# Designing a nanobody against pantoate–beta-alanine ligase

The starting design is a 116-residue nanobody set against pantoate–beta-alanine ligase from Bacillaceae, possibly just one domain of the enzyme. All structures and changes in binding described here come from calculation, not experiment.

Target: MIENLNFPTVLRPIPTVREPEDLAKSSRNVNLSEQERQEAPLIYRALTEAKAMMEQGKRDQQAILAHVQSVIHQSQHAEIDYIELLSYPQLEALPTLKGQVILACAVKFERVRLIDNVLVDL

Starting nanobody: EVQLVESGGGLVQAGGSLRLFCAASGFTVSSYIMAWLRQAPGKRREWVALILPGGGTIYADSVKDRFTISRDNAKNTVSLQMNSLKPEDTAIYFCARVSGGTVDLWGQGTQVTVSS

This is the structural model for those sequences.
């Protein structure tokens, strides 16, 4: 039996190009402290750098995820909830990075949980 | 043949705990988003918890901090630890496999009844 359910929007794709203005003025940013607003771009940067690594041929998933982790940890306030690298649109484990993939993460700051993702065509 | 079989349901008093188990056969649970959903009498089925292939977990607000989804890759099972149970948690609980944003495989469900 297959049913459409209200799954969390956290795994829905977002545009691969993100304007800083959209992040700063989005309703999802309304609860950010001043420091969190300054640190939220780290998530976008981490994801876009990992995307660039994959586009340049990097296929070591552990190394890609470690890079995302290291960039986000430049914030003293960020606690990583998850970082996931999955097939898209299936959202399944990838034994080998190929085809379309989604890189998604959830990061908890002091007052808010921020979620972001990027799509990569390989 | 692929299938999911739930167990561990039962009758429990409010404030109590139960652990549900979901045994998968025919596929590897760590390759998919696996979920627990529930359906109370006369209500629509609602999601409860998800576990992502990489181990990330997501919870419905109504169960956050009370329920814990986990996965045992060696046994190919998914579990739901339910603490601080309330009468409103009474439902049939289903294990599910998710692909492409929809459930493509269901278990038959296990009843959880929480008495006041």
């Amino acid at each position: 039996m297959i049913e459409n359910l209200n799954f969390p929007t956290v795994l829905r794709p977002i545009p691969t190009v993100r304007e800083p203005e959209d992040l700063a003025k989005s309703s999802r940013n309304v609860n950010l402290s001043e420091q969190e607003r300054q640190e939220a771009p780290l998530i976008y940067r981490a994801l876009t750098e990992a995307k660039a690594m994959m586009e340049q041929g990097k296929r070591d998933q552990q190394a890609i995820l470690a890079h995302v982790q290291s960039v986000i940890h430049q914030s003293q306030h960020a606690e990583i909830d998850y970082i996931e690298l999955l097939s898209y649109p299936q959202l399944e484990a990838l034994p080998t990075l190929k085809g379309q993939v989604i890189l998604a993460c959830a990061v908890k700051f002091e007052r808010v949980r921020l979620i972001d993702n990027v799509l990569v065509d390989l | 043949e692929v299938q999911l079989v739930e167990s561990g349901g039962g009758l429990v008093q409010a404030g109590g705990s139960l652990r549900l188990f979901c045994a998968a056969s025919g596929f590897t649970v760590s390759s998919y988003i696996m979920a627990w959903l529930r359906q109370a009498p006369g209500k629509r089925r609602e999601w409860v918890a998800l576990i992502l292939p990489g181990g990330g977990t997501i919870y419905a607000d109504s169960v956050k901090d009370r329920f814990t989804i986990s996965r045992d890759n060696a046994k190919n099972t998914v579990s739901l630890q339910m603490n601080s149970l309330k009468p409103e948690d009474t439902a049939i609980y289903f294990c599910a496999r998710v692909s492409g944003g929809t459930v493509d495989l269901w278990g038959q469900g296990t009843q959880v009844t929480v008495s006041s």

Numbering is sequential along each chain, without an antibody scheme. The nanobody's CDR2 lies against target strands, with the backbone of G54, G55 and G56 hydrogen-bonding to target E84. CDR1 and CDR3 meet the target loop from Q90 to A93, while framework residues touch the target's N-terminal stretch.

## 1. L52I

Q: In CDR2, L52 rests against target L11, Y82 and E84. What does L52I do?

A: It is predicted to bind far worse, and no reliable pose emerges. Isoleucine branches next to the backbone, which may fit this site poorly.

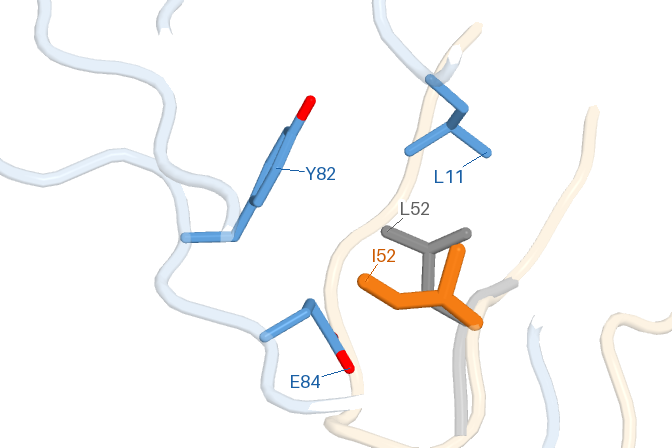
L52I is laid onto the earlier pose near target L11, Y82 and E84, with the old side chain gray, the new one orange and target residues blue. Dashes in these pictures mark polar contacts in a single prediction; the discussion ignores those that don't recur across predictions.

## 2. L52F

Q: How does L52F fare at the same spot, among target L11, Y82 and E84?

A: Computed binding goes up, and this becomes the running best. F52 keeps target Y82 and E84 and trades L11 for V10 and L86, so the ring probably covers the strand surface more fully. Nearby, binder I58 gains target Y82 and W47 gains F7, while L50 loses F7 and P53 loses E92.

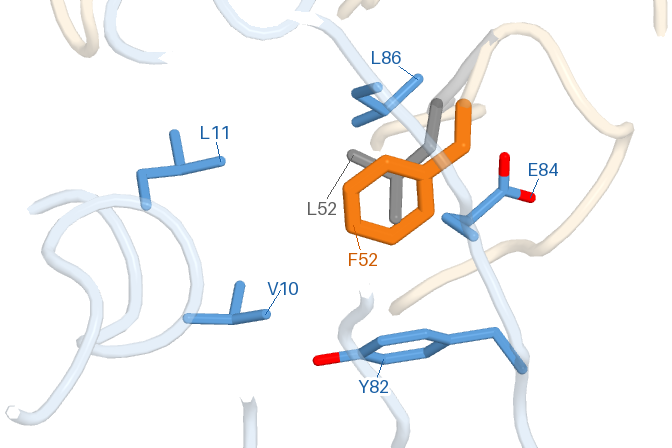
L52F is shown with target V10, L11, Y82, E84 and L86.

## 3. G100A

Q: G100 in CDR3 forms a backbone-to-backbone hydrogen bond with target Q90. What about G100A?

A: Predicted binding is about the same, and glycine stays. A100 makes the same bond, which needs no side chain.

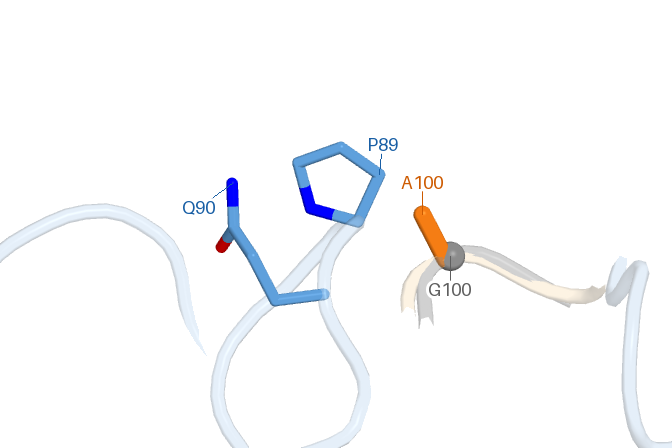
G100A is shown beside target P89 and Q90.

## 4. S99D

Q: S99 in CDR3 hydrogen-bonds to target E92. What follows from S99D?

A: The calculation strongly disfavors it and finds no convincing placement. Aspartate likely replaces a hydrogen-bond donor with a charge that repels the glutamate.

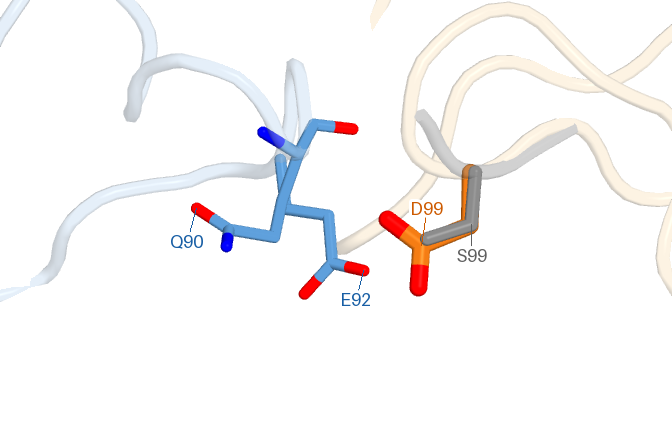
S99D is laid onto the earlier pose near target Q90 and E92.

## 5. L50F

Q: L50 in CDR2 now touches target P8 and L11. How does L50F compare?

A: The modelled interaction gets weaker. F50 keeps both partners and adds target F7, while binder L37 loses target L5. These contacts do not clearly explain the decline.

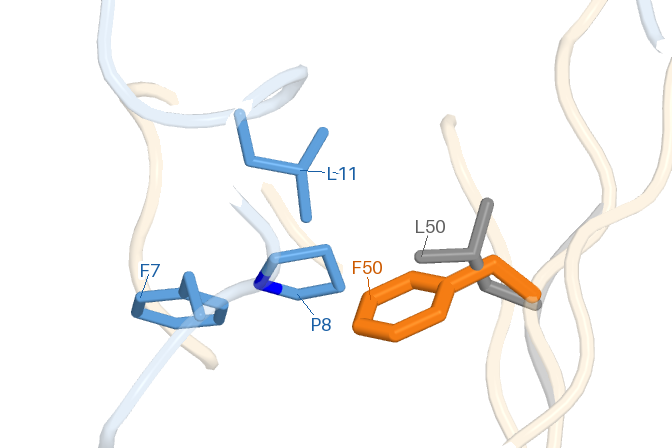
L50F is shown with target F7, P8 and L11.

## 6. G54S

Q: The backbone of G54 hydrogen-bonds to target E84. What happens with G54S?

A: It is expected to hurt badly, and the binding mode becomes uncertain. This CDR2 turn may need backbone angles that glycine adopts most easily.

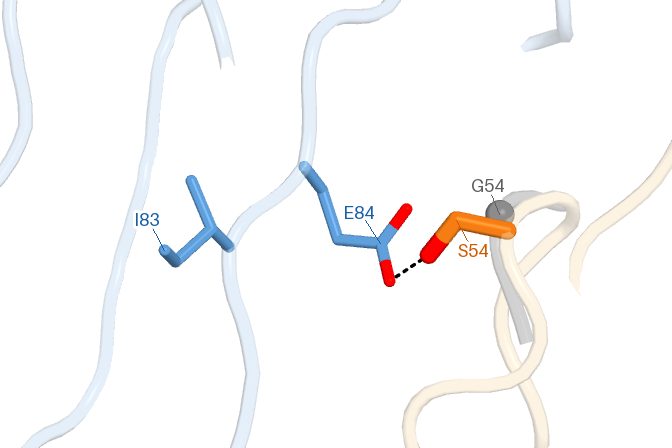
G54S is shown near target I83 and E84.

## 7. F52T

Q: F52 spans target V10, Y82, E84 and L86. What is the effect of F52T?

A: Computed binding falls steeply, with no dependable pose. Small, polar and branched, threonine probably cannot cover the same surface.

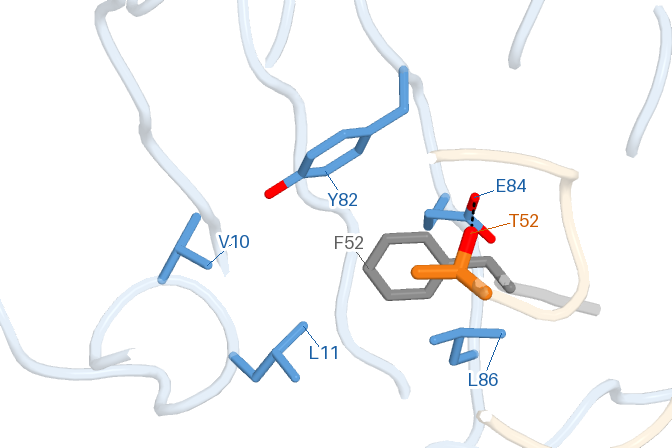
F52T is shown with target V10, L11, Y82, E84 and L86.

## 8. I58V/T102D/V103P

Q: I58 in CDR2 touches target Y82. In CDR3, T102 touches target I2, and V103 meets L5 and F7. How does I58V/T102D/V103P fare?

A: It is predicted to bind better and becomes the running best, carrying F52 along. The nanobody settles differently: V58 meets target F7, V10 and Y82, D102 forms a salt bridge with target R12, and P103 has no lasting partner. Binder W47 trades target N6 and P8 for L11, L50 regains F7, and L37 loses L5. The charge pair and rearranged nonpolar contacts may both help, but no single mutation can be credited.

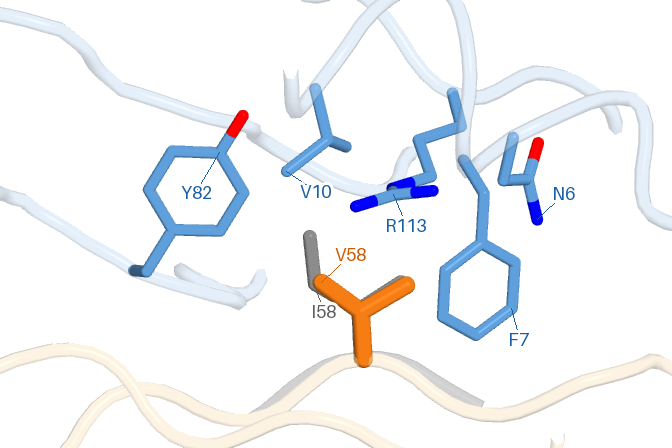
I58V is shown with target N6, F7, V10, Y82 and R113.

## 9. Y32W

Q: Y32 in CDR1 lies against target E92. What does Y32W bring?

A: The modelled interaction gets much weaker, and the nanobody cannot be placed with confidence. Tryptophan may be too bulky beside this target loop.

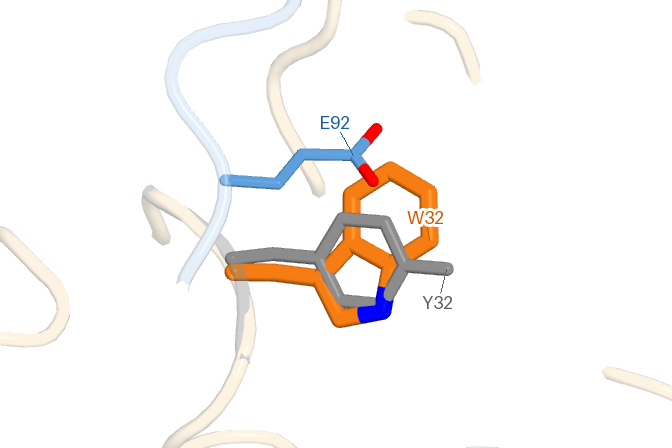
Y32W is laid onto the earlier pose beside target E92.

## 10. F52V

Q: F52 still covers target V10, Y82, E84 and L86. How does F52V compare?

A: Predicted binding is far worse. V52 touches only target E84, and binder G55 and G56 lose their hydrogen bonds to it. This suggests that the ring also helps hold the turn in place.

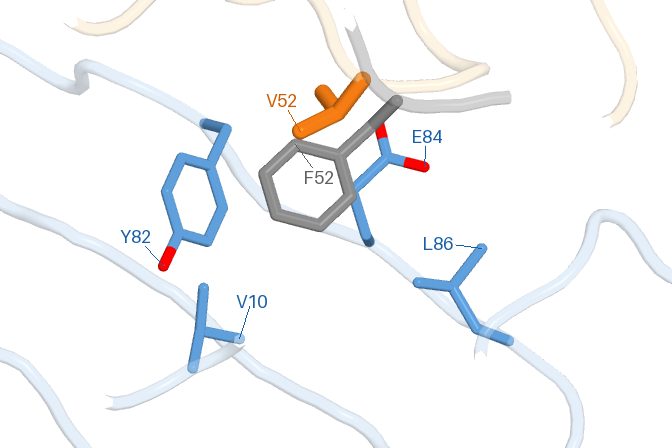
F52V is shown with target V10, Y82, E84 and L86.

## 11. I33A

Q: I33 in CDR1 contacts target L11 and L91. What happens with I33A?

A: The calculation strongly disfavors it. A33 only grazes target L91, the nanobody moves, and its F52 loses target L86. A new salt bridge from binder R44 to target E3 apparently cannot offset the lost hydrophobic contact.

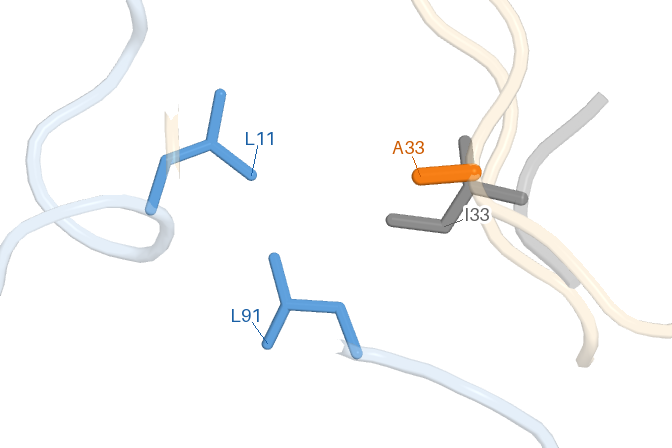
I33A is shown with target L11 and L91.

## 12. L50I/F52R/V98L

Q: L50 meets target F7 and L11, F52 covers the strand surface, and V98 in CDR3 brushes target L11. What does L50I/F52R/V98L do?

A: Computed binding drops sharply. In an altered pose, I50 keeps its partners and L98 reaches target F7. R52 touches target Y82, salt-bridges to E84 and hydrogen-bonds to the V10 backbone, but no longer meets L86. Contacts with target L5 return, while binder W47, P53 and G55 lose L11, A93 and E84, respectively. Removing the ring may matter most, though it is not isolated here.

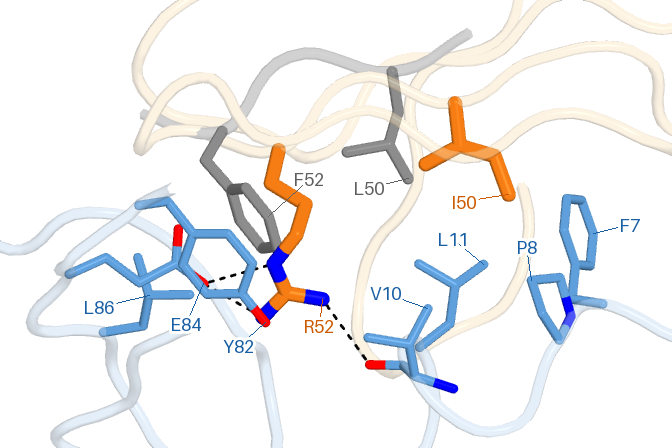
F52R and L50I are shown with target F7, V10, L11, Y82, E84 and L86.

## 13. I33T/F52L/V58I

Q: I33 touches target L11 and L91, F52 covers the strand surface, and V58 meets target F7, V10 and Y82. What about I33T/F52L/V58I?

A: It is expected to hurt greatly, and no trustworthy pose results. Two mutations undo parts of earlier gains, and threonine brings polarity between two target leucines. Any of them could contribute.

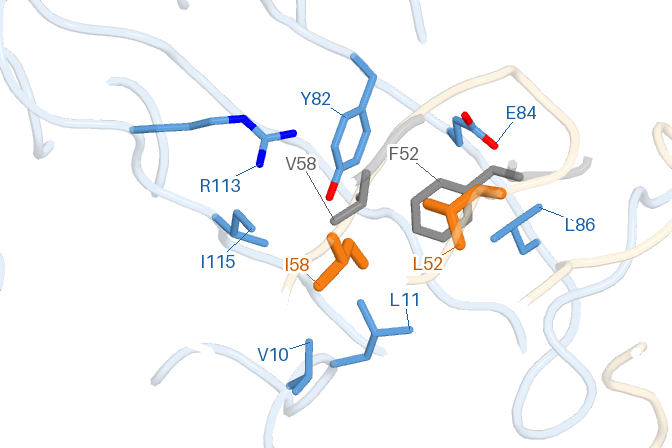
F52L and V58I are shown with target V10, L11, Y82, E84 and L86.

## 14. F52L/G54F/D102R

Q: F52 spans target V10, Y82, E84 and L86, G54 bonds to E84, and D102 pairs with R12. How does F52L/G54F/D102R fare?

A: It is predicted to bind much worse. The nanobody repositions, and F54 keeps the backbone bond while touching target L65, E84, L85 and L86. L52 retains only target Y82 and E84, and R102 has no stable partner. The lost coverage and salt bridge may outweigh the new contacts.

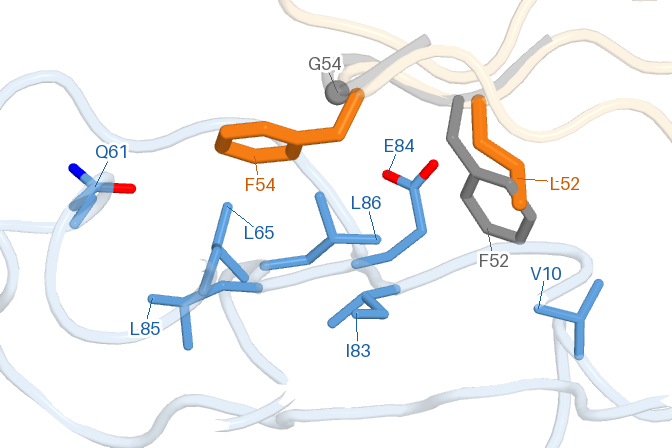
G54F and F52L are shown with target V10, L65, E84, L85 and L86.

## 15. L50F/G56R/V98N

Q: L50 touches target F7 and L11, G56 bonds to E84, and V98 grazes L11. What follows from L50F/G56R/V98N?

A: The modelled interaction weakens greatly, leaving no credible pose. L50F was already disfavored alone, and arginine may disturb the glycine turn, but their separate shares are unknown.

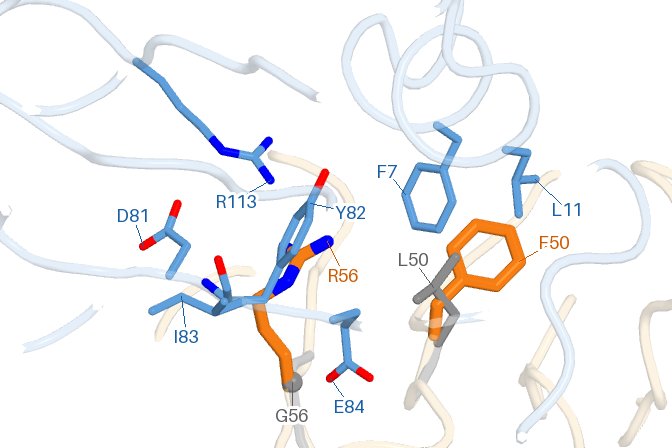
G56R and L50F are laid onto the earlier pose near target F7, L11, Y82 and E84.

## 16. L50W/Y59I/G101L

Q: L50 meets target F7 and L11, Y59 in CDR2 brushes F7, and G101 in CDR3 lightly touches L11 and R12. What does L50W/Y59I/G101L do?

A: Computed binding goes far down. W50 keeps only target F7, I59 has no consistent contact, and L101 meets target L11 and L91. As the nanobody moves, its W47, F52 and V58 lose target L11, V10 and F7, respectively. Added bulk may pry it off the helix.

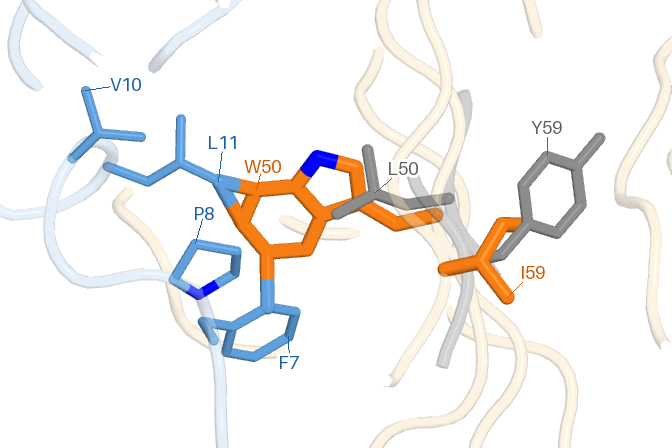
L50W and Y59I are shown with target F7, P8, V10 and L11.

## 17. F52K

Q: F52 lies over target V10, Y82, E84 and L86. What is the effect of F52K?

A: It is heavily disfavored by the calculation, which settles on no clear pose. Lysine could pair with target E84, but this site seems to reward a broad nonpolar face over charge.

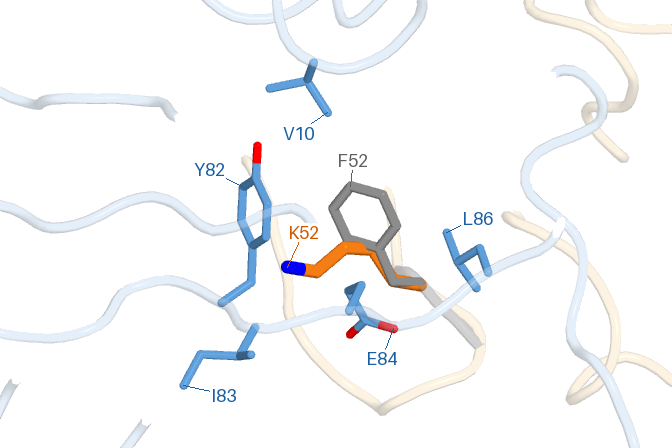
F52K is laid onto the earlier pose near target V10, Y82, E84 and L86.

## 18. S31D/F52L/G54F

Q: In CDR1, the S31 backbone bonds to that of target A93, while F52 covers the strand surface and G54 bonds to target E84. How does S31D/F52L/G54F compare?

A: Predicted binding is much worse, and the placement is unreliable. F52L/G54F also appears in variant 14, which casts suspicion on that pair and leaves the effect of S31D unknown.

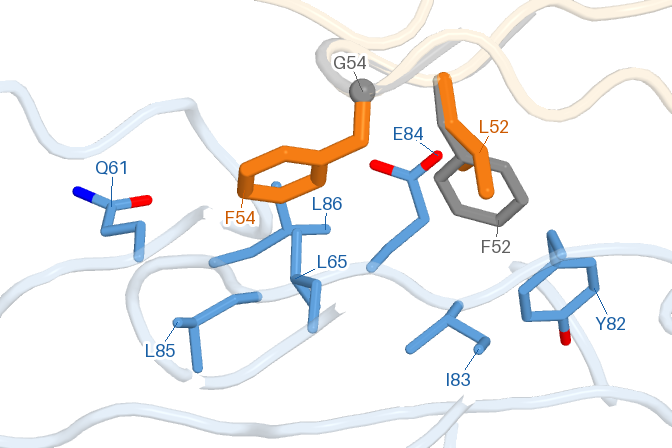
F52L and G54F are laid onto the earlier pose near target L65, Y82, E84 and L86.

## 19. G101N

Q: G101 makes only light contact with target L11 and R12. What happens with G101N?

A: The modelled interaction gets weaker. N101 touches both and hydrogen-bonds to the target backbone there. However, the nanobody shifts, and its L50 loses target F7 and L11 as W47 gains P8. The new bonds may cost more in nonpolar contact than they return.

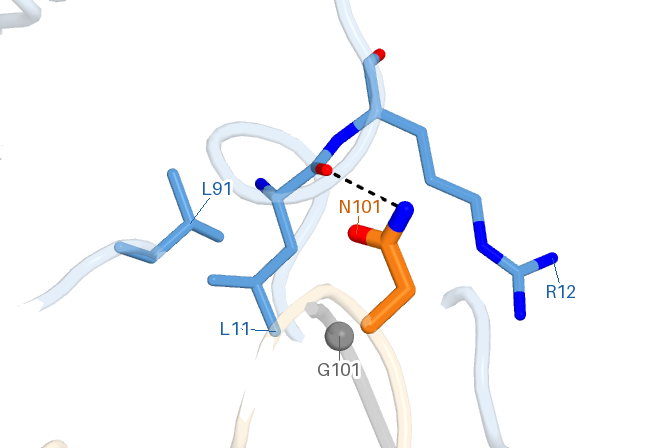
G101N is shown with target L11, R12 and L91.

## What the target wants

The overall best is variant 8, carrying L52F/I58V/T102D/V103P. It is predicted to bind far better than the start, with moderate confidence in the modelled interface.

Final nanobody: EVQLVESGGGLVQAGGSLRLFCAASGFTVSSYIMAWLRQAPGKRREWVALIFPGGGTVYADSVKDRFTISRDNAKNTVSLQMNSLKPEDTAIYFCARVSGGDPDLWGQGTQVTVSS

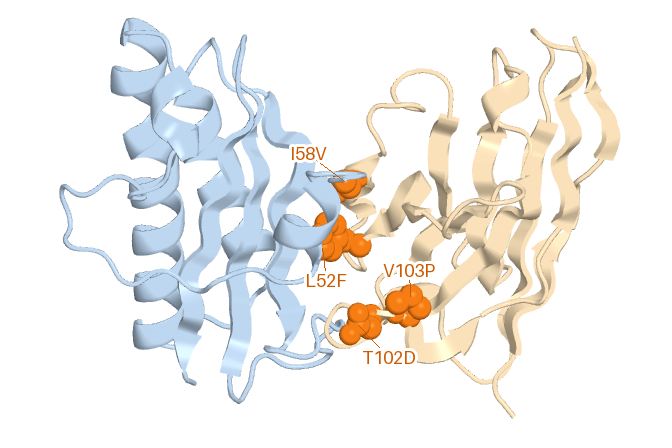
The final complex shows the target in pale blue, the binder in pale orange and side chains that differ from the start as orange spheres.

The predictions favor a hydrophobic center. Phenylalanine at binder position 52 covers target V10, Y82, E84 and L86, and I33 bridges target L11 and L91. Binder W47, L50 and V58 sit against the target helix bearing F7, V10 and L11.

Around this center, they favor keeping the G54–G56 turn bonded to target E84, along with Y32 and the neutral donor S99 at target E92. Binder positions 31 and 100 supply backbone bonds to target A93 and Q90, and position 100 tolerates alanine. D102 pairs with target R12, though its benefit is seen only together with V58 and P103.

The predictions argue against small, beta-branched or positively charged residues at binder position 52, shrinking I33, replacing G54, an acid at 99, and extra bulk at 32, 50 or 101. New contacts tend not to pay when they displace the hydrophobic center.